User: The target is DprA-like DNA processing chain A, with the sequence: MKRILVTGSRDWTDEATVKMALAIHCVGEDQITVVHGACPTGADKFADYFAERHPRCTPERHPANWDAPCGPTCYHRPRFKNGKPYCPIQGHIRNQEMVNLGADVCLAFPLGESKGTRDCMRRAKRAGIHVINYGDN
The starting minibinder is: RRMKKLKEVQGLLTRVLEEIGEPDIELQRAAASGNIEEFVKALINVLKRLGIEESDFIRFMKYQIKETEDPLAKQLLKEILAEFIERTK

Folding the sequences together gives this model.
């Protein structure tokens, strides 16, 4: 069973590139798990759409726990967005959790600085996961 | 041999597009022919049906060329892309 980790910008608009990148890694595979951060926009959305419609794919969604209080290792005071508290490092925690579960390949779709995406890429590389960067061209 | 590798590369691209859409007999036949011009003609028709823009496919092909380690496969992908660009000019 193959695991494909998708990480990318919430501002990624090129759905065709995400679909073709996933498709090439599905060829010859019996069952595929498409692992992503469950962002409602961008690369995660496109990957989820692909996985939901592909007969041999299953999406594995890992949303960040933005509402979790800051833990003992958090270097920030809780911040607020729309009157709601959130912990700013939850994206990094989610990225490490996804990488810890393992993947056969990481497909990356960064735009510009794309700090969350590049953090996930760095963690995947450290874990020995092959990272293919579809951005930065 | 070069011809065998070309059919393999064209066959891979065919299967990629079939993972997105559905099997296409003309593309399958063209991939098996070992003729780059015939393959690219069929490929253009499939991309139109799938709503994949020419610029998006060109960008994807450039990524695949970069990621392909086998020198012969890499060269054949470059030849396919060159024919695609010329025909979609």
């Amino acid at each position: 069973m193959k695991r494909i980790l998708v990480t990318g910008s919430r501002d990624w608009t090129d759905e065709a590139t995400v679909k073709m990148a996933l498709a090439i890694h599905c060829v010859g595979e019996d069952q595929i798990t498409v692992v992503h951060g469950a962002c409602p926009t961008g690369a995660d959305k496109f990957a989820d759409y692909f996985a939901e419609r592909h007969p041999r794919c299953t999406p594995e969604r890992h949303p960040a726990n933005w509402d979790a209080p800051c833990g003992p290792t958090c270097y920030h005071r809780p911040r607020f967005k729309n009157g709601k508290p959130y912990c700013p490092i939850q994206g990094h925690i989610r990225n490490q959790e996804m990488v810890n579960l393992g993947a056969d390949v990481c497909l990356a779709f960064p735009l510009g600085e794309s700090k969350g995406t590049r953090d996930c890429m760095r963690r995947a590389k450290r874990a020995g996961i092959h990272v293919i960067n579809y951005g930065d061209n | 041999r070069r011809m065998k590798k070309l059919k393999e590369v064209q066959g891979l691209l065919t299967r990629v597009l079939e993972e997105i859409g559905e099997p296409d007999i003309e593309l399958q036949r063209a991939a098996a022919s070992g003729n780059i011009e015939e393959f690219v003609k069929a490929l253009i028709n499939v991309l139109k049906r799938l709503g994949i823009e020419e610029s998006d496919f060109i960008r994807f092909m450039k990524y695949q060329i970069k990621e392909t380690e086998d020198p012969l496969a890499k060269q054949l992908l470059k030849e396919i892309l060159a024919e695609f660009i010329e025909r979609t000019k």
All structures and effects on binding here come from computation, not experiment.

Binder F60 rests on target M20, while K66 has no steady contact. Is the F60Y+K66I mutant predicted to bind more strongly?

Model: No, it is predicted to bind more weakly, so the starting design stays. Y60 still meets target M20, and binder L12 gains target I24. A hydroxyl may suit this nonpolar patch poorly, but the two changes aren't separated.

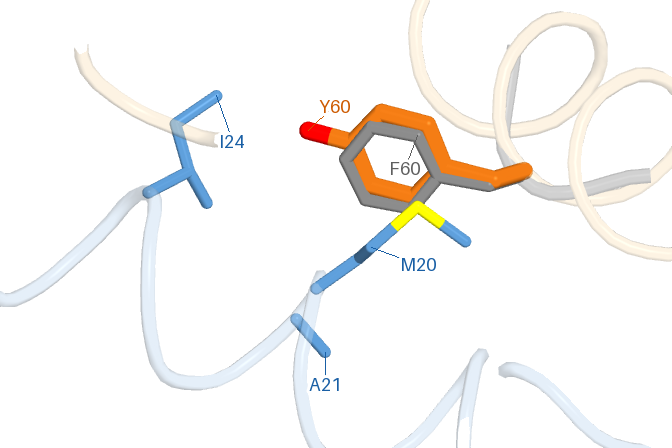
F60Y near target M20, A21 and I24, with the old side chain gray, the new one orange and target residues blue. The close-ups each come from a single predicted structure, whose polar contacts are dashed; the description keeps to bonds found in a majority of the models.

User: Binder E19 touches target A23, C26 and V27, hydrogen-bonds to H54 and forms a salt bridge with R56. Binder F57 grazes target M20, and Q64 meets target I24 and hydrogen-bonds to Y134. How would predicted affinity compare with E19Y+F57W+Q64W?

Model: Predicted affinity is far lower. Y19 lies against target A23, C26, F50 and H54, W57 against M20, and W64 against I24. The old side chains' polar bonds vanish and the binder shifts, suggesting too much combined bulk.

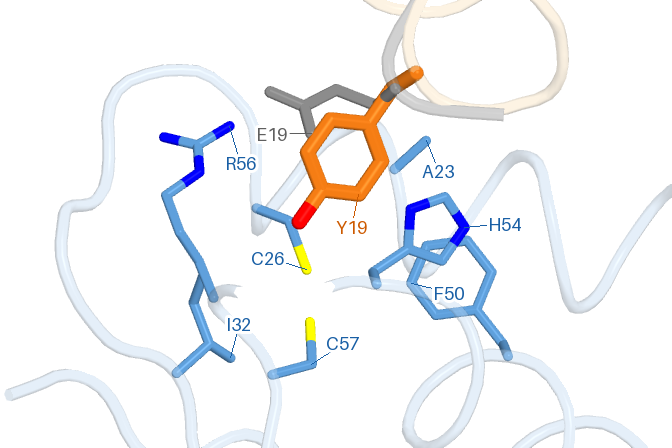
E19Y beside target A23, C26, F50, H54 and R56.

User: Binder D56 touches target A16 and sits near target D14. Does D56S enhance predicted binding?

Model: Yes, predicted binding improves greatly, making this the best design so far. S56 hydrogen-bonds to target D14, so the likely reason is that a favorable contact replaces repulsion between two carboxylates. Binder L12 also gains target I24 and R59 gains target W12, while Y63 loses its hydrogen bond to target N137.

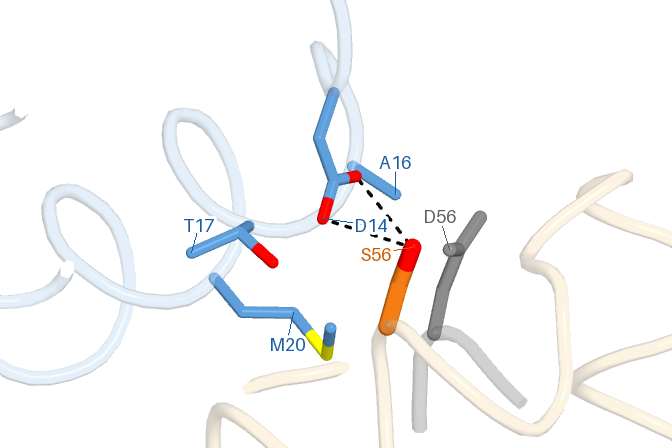
D56S beside target D14, A16 and T17.

User: Binder R15 leans on target V27. Tell me whether R15E gains or loses predicted affinity.

Model: Neither; predicted affinity is about unchanged. E15 still touches target V27, which suggests that the contact depends on the side chain's carbon stem more than its charge.

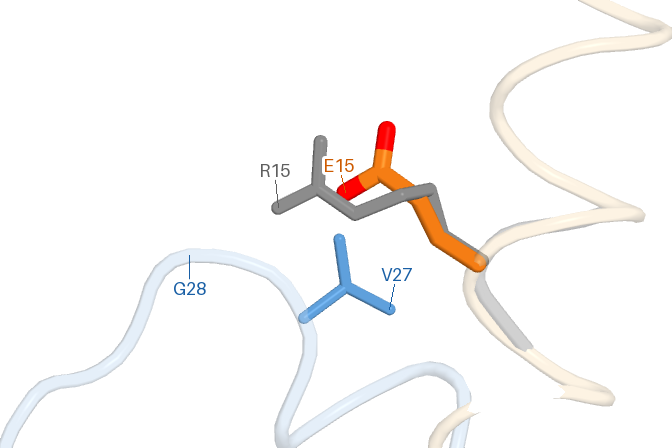
R15E near target V27 and G28.

User: Binder L12 contacts target I24 and V27. If L12H were the only difference from the best design so far, would modelled binding remain the same?

Model: Yes, it is expected to stay about the same. H12 keeps both contacts, so its ring seems an adequate substitute for leucine. Neither this change nor R15E is kept.

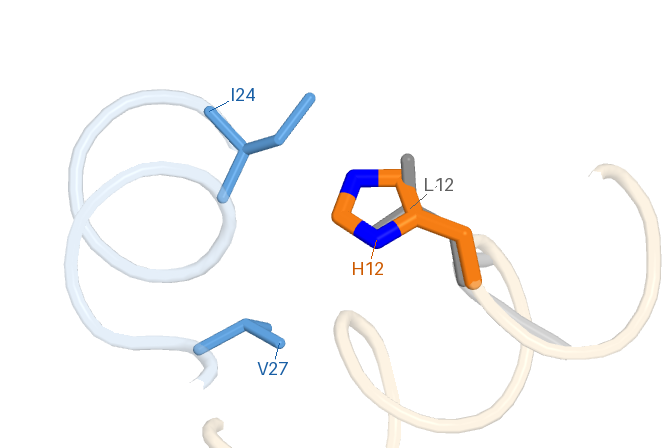
L12H beside target I24 and V27.

User: Binder E19 currently touches target A23 and C26 and bonds with H54 and R56. Is E19R a predicted gain-of-affinity change?

Model: No, it reduces predicted affinity. R19 lies against target A23, C26, F50 and H54, with a backbone hydrogen bond to H54, and binder I20 loses target A23. Placing a positive charge near target R56 is a plausible cause.

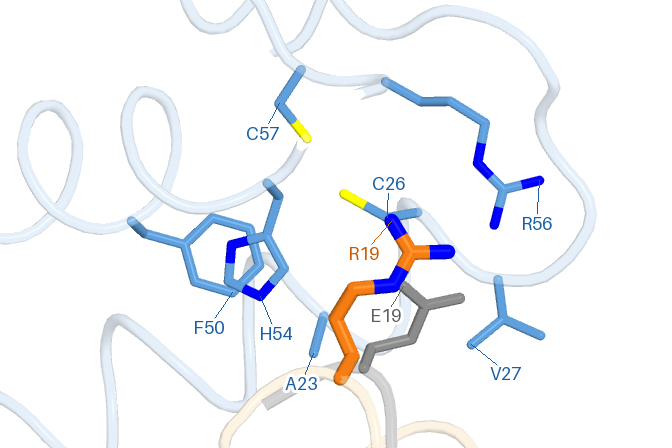
E19R among target A23, F50, H54 and R56.

User: Binder L12 meets target I24 and V27, while E67 hydrogen-bonds to target H130 and touches I132. Is L12V+E67V predicted to bind more strongly?

Model: No, weaker binding is predicted. Neither valine holds a steady contact, and binder Y63 loses target N137. Both side chains may be too short to reach, though either could account for the loss.

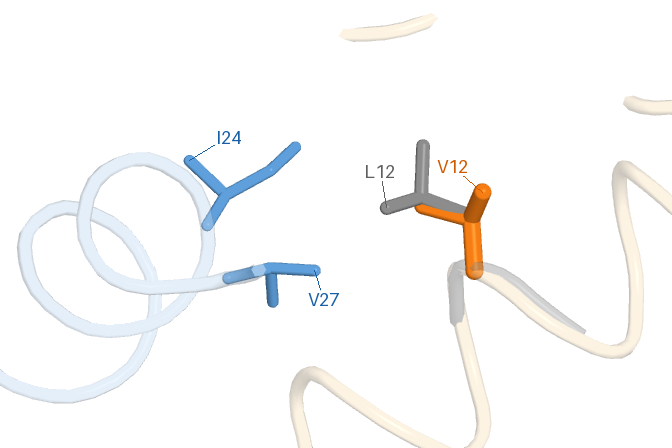
L12V near target I24 and V27.

User: Binder F60 now covers target M20 and I24, while R1 and V46 have no lasting contact. Imagine R1N+V46A+F60V. How would its predicted affinity compare?

Model: Predicted affinity is higher, so these changes join D56S in the best design so far. V60 touches target T17 and M20. Binder V16, E19 and F57 gain target A23, V27 and M20 respectively, while L12 loses target I24 and R59 loses target W12 and D14. The helices may settle differently, but no single change can take the credit.

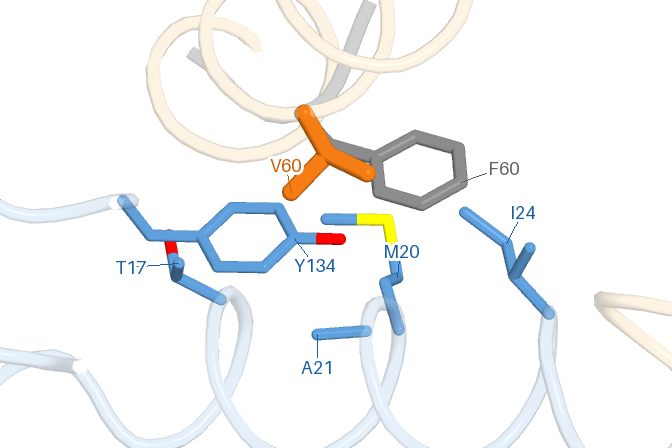
F60V among target T17, M20, A21 and I24.

User: Binder E53 brushes target A16, F57 meets target M20, and E67 contacts target H130 and I132. Does E53D+F57Y+E67Q enhance predicted binding?

Model: No, predicted binding is essentially unaltered. D53 has no stable contact, Y57 keeps target M20, and Q67 keeps only target I132. The hydrogen bond to target H130 looks dispensable in this combination.

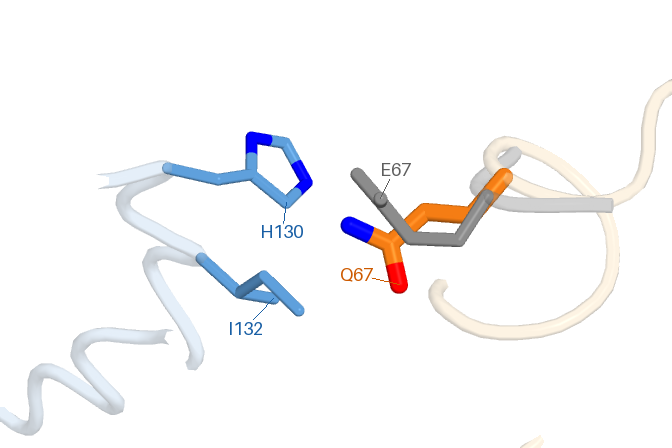
E67Q beside target H130 and I132.

User: Binder E19 spans target A23, C26, V27, H54 and R56, and L50 grazes target K19. Binder R59 touches target T17 and hydrogen-bonds to the Y134 backbone. Does E19N+L50A+R59M gain or lose predicted affinity?

Model: It loses predicted affinity. N19 hydrogen-bonds to the target's A23 backbone and touches H54, A50 still grazes target K19, and M59 meets target T17 and N137. Binder E53 now approaches target D14, so repulsion may contribute, though the cause isn't isolated.

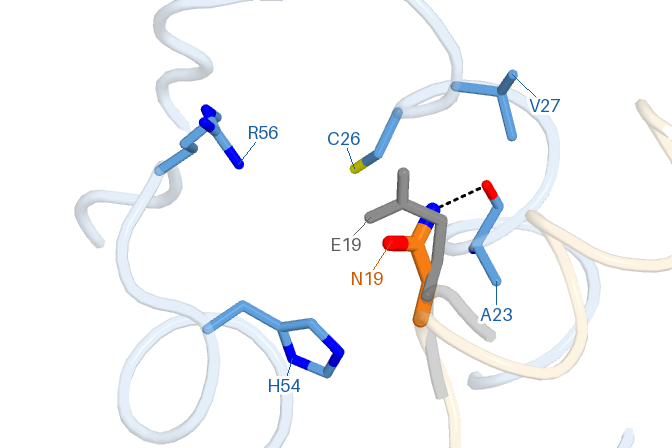
E19N near target A23, H54 and R56.

User: Binder L50 skims target K19, and I52 rests on target A16 and M20. Binder Y63 touches target N133 and Y134 and hydrogen-bonds to the backbone of N133 and D136. With L50G+I52E+Y63N, would modelled binding remain the same?

Model: Yes, modelled binding is about the same. G50 has no steady contact, E52 forms a salt bridge with target K19 while touching M20, and N63 meets target I132 and Y134. Binder R59 also pairs with target D14, so the added salt bridges may offset the lost contacts.

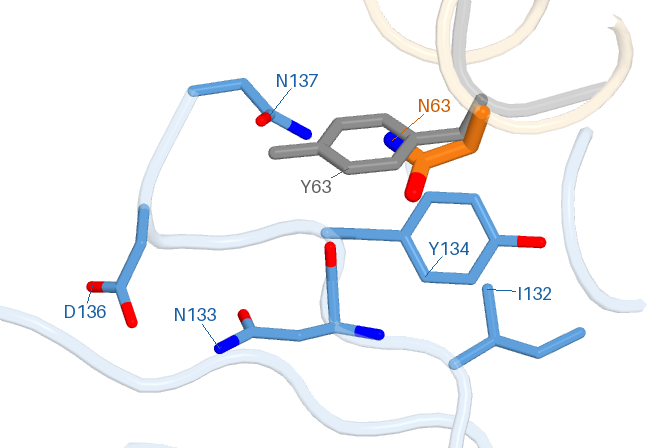
Y63N among target I132, N133, Y134 and D136.

User: Binder R59 contacts target T17 and the Y134 backbone. Is R59K a predicted gain-of-affinity change?

Model: No, predicted affinity is roughly unchanged. K59 exchanges those contacts for a salt bridge with target D14, apparently an even trade.

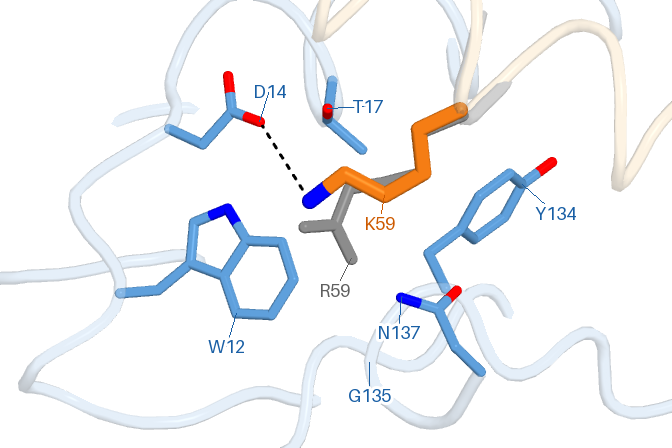
R59K near target D14, T17 and Y134.

User: Binder V16 nestles against target A23, I24 and V27. Is V16L predicted to bind more strongly?

Model: No, it is predicted to bind more weakly. L16 keeps target A23 and I24 but loses V27. Both side chains are nonpolar, so valine's compact shape probably fits better.

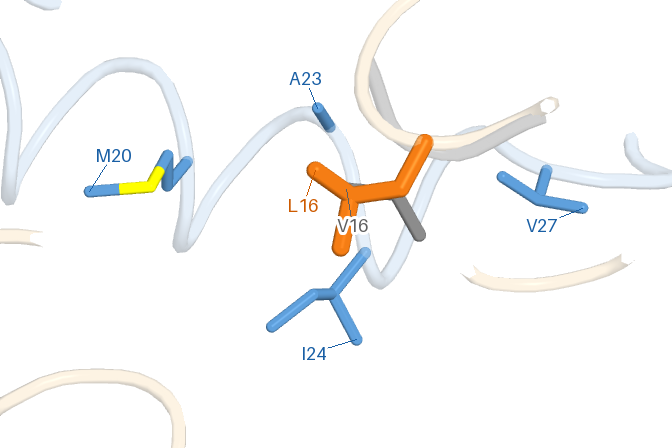
V16L beside target A23, I24 and V27.

User: Binder V16 has those same three partners, and F57 lies on target M20. How would predicted affinity compare with V16W+F57D?

Model: Predicted affinity is much lower. W16 touches target I24 and V27, and D57 remains against target M20. Crowding by tryptophan, a charge against nonpolar methionine, or both could be responsible.

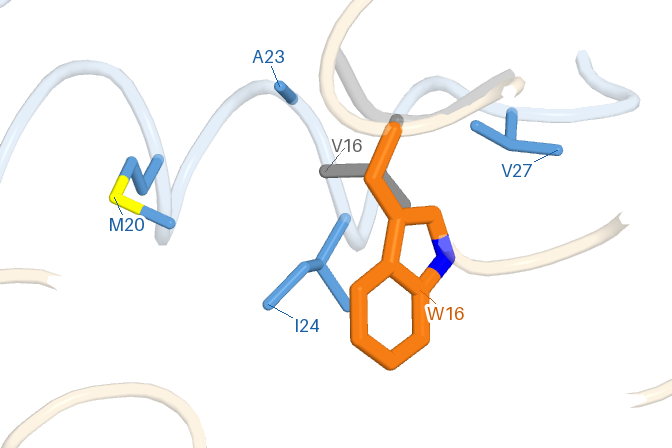
V16W among target M20, A23, I24 and V27.

User: Binder V60 touches target T17 and M20, and Y63 contacts target N133, Y134 and D136. Does V60F+Y63V enhance predicted binding?

Model: Yes, it enhances predicted binding and becomes the best design so far. The restored F60 covers target M20, A21 and I24, while V63 rests on target Y134 without tyrosine's hydrogen bonds. Binder L12, V16 and R59 gain target I24, M20 and W12 respectively, although some other contacts go. Broader nonpolar packing may explain the gain, but neither change is tested alone.

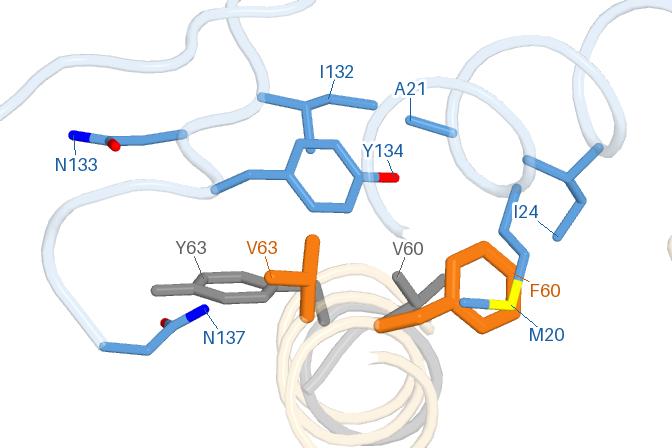
V60F and Y63V near target M20, A21, I24 and Y134.

User: Binder S56 hydrogen-bonds to target D14. Tell me whether S56H gains or loses predicted affinity.

Model: Neither; predicted affinity is comparable. H56 also bonds to target D14 and adds a backbone hydrogen bond with T17. Offering a donor without a negative charge seems to matter more here than size.

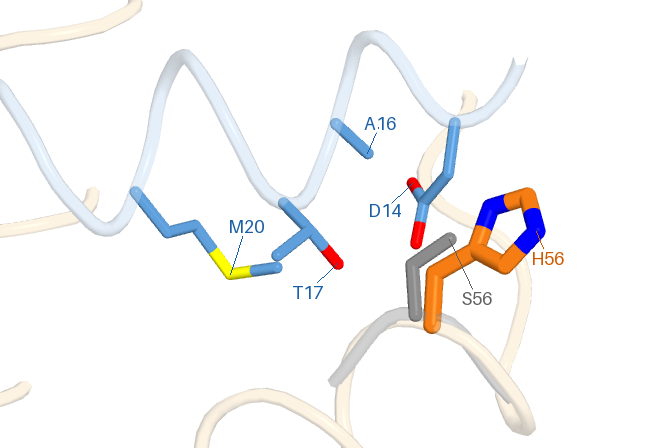
S56H beside target D14 and T17.

User: Binder R15 touches target V27, while S33 and I85 have no regular contact. With R15K+S33T+I85K, would modelled binding remain the same?

Model: Yes, it is expected to stay similar. K15 keeps target V27, and T33 and K85 still don't engage the target, which probably explains the lack of effect.

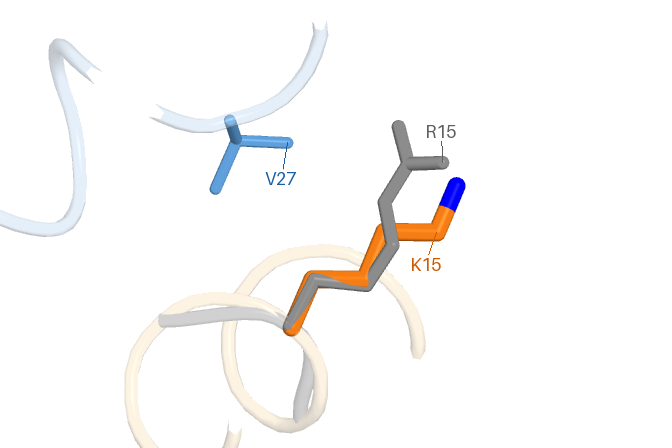
R15K beside target V27.

User: Binder L12 meets target I24 and V27, and I52 meets target A16 and M20. Is L12I+I52Y a predicted gain-of-affinity mutant?

Model: No, predicted affinity is about unchanged. I12 keeps only target I24, while Y52 keeps both partners. Binder L17 gains target M20 and E19 loses target V27, so the differences may cancel.

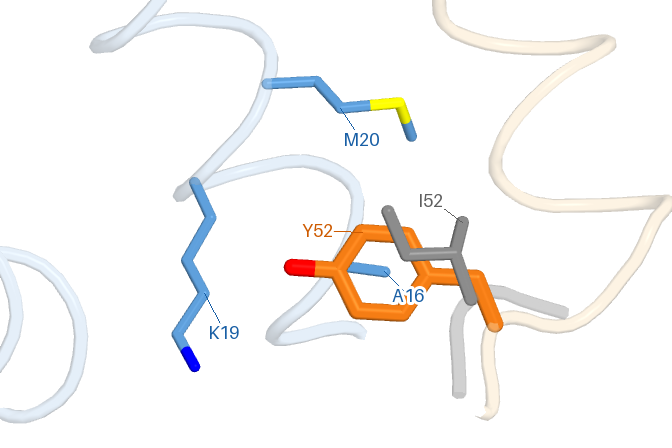
I52Y near target A16, K19 and M20.

User: Binder E19 touches target A23, C26 and V27 and bonds with H54 and R56. Is E19V predicted to bind more strongly?

Model: No, predicted binding is comparable. V19 meets target A23 and F50 and makes a backbone hydrogen bond with H54. The salt bridge to target R56 therefore seems replaceable, perhaps because nonpolar contact compensates.

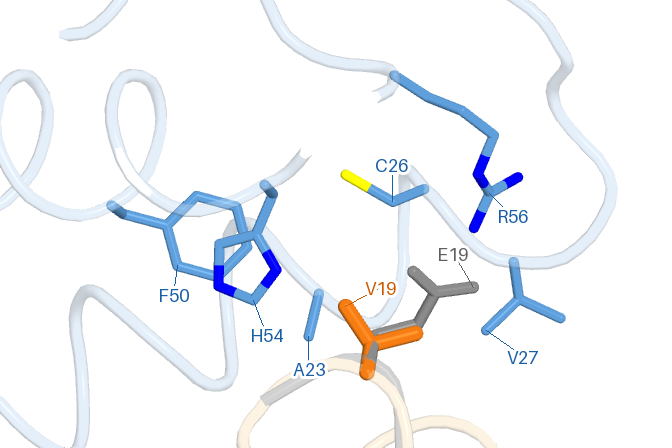
E19V among target A23, F50, H54 and R56.

User: Which design comes out best, and what does this target want from a binder?

Model: The best carries R1N+V46A+D56S+Y63V and is predicted to bind far better than the start, with a confidently modelled interface. Its sequence is: NRMKKLKEVQGLLTRVLEEIGEPDIELQRAAASGNIEEFVKALINALKRLGIEESSFIRFMKVQIKETEDPLAKQLLKEILAEFIERTK

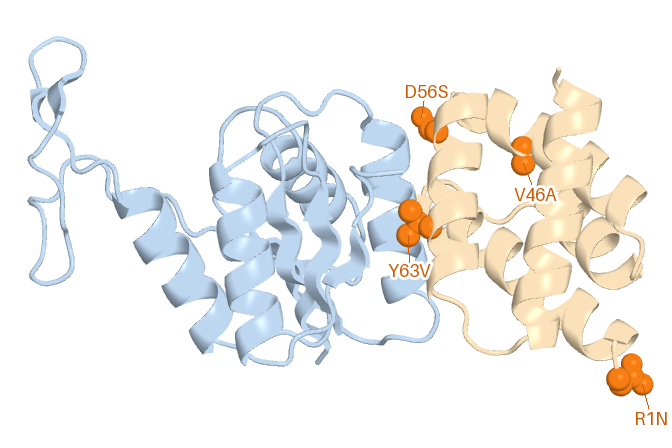
The final complex, with the target pale blue, the binder pale orange and side chains that differ from the start as orange spheres.

The predictions favor a nonpolar face against the target helix bearing M20, A21, A23 and I24, extending to V27. Binder L12, V16, I20, I52 and F60 supply it. Position 16 does best with compact valine. Phenylalanine and valine at 60 each appear in an improved mutant, always alongside other changes, and I20 is never varied.

The clearest preference is at binder position 56, where serine or histidine can hydrogen-bond to target D14 and aspartate probably repels it. Arginine or lysine at binder position 59 can pair with that same target residue.

Around this core there is more freedom. Binder position 19 accepts glutamate or valine, 15 accepts either charge, and 12 tolerates histidine. Binder V63 and Q64 meet target Y134, and E67 reaches target H130 and I132, though their separate contributions are unresolved.

The predictions argue against a negative charge at binder position 56, arginine at 19 near target R56, and larger side chains at 16. With less certainty about the individual changes, they also disfavor aspartate at 57, shortening 12 and 67 together, and placing large aromatics at 19, 57 and 64 at once.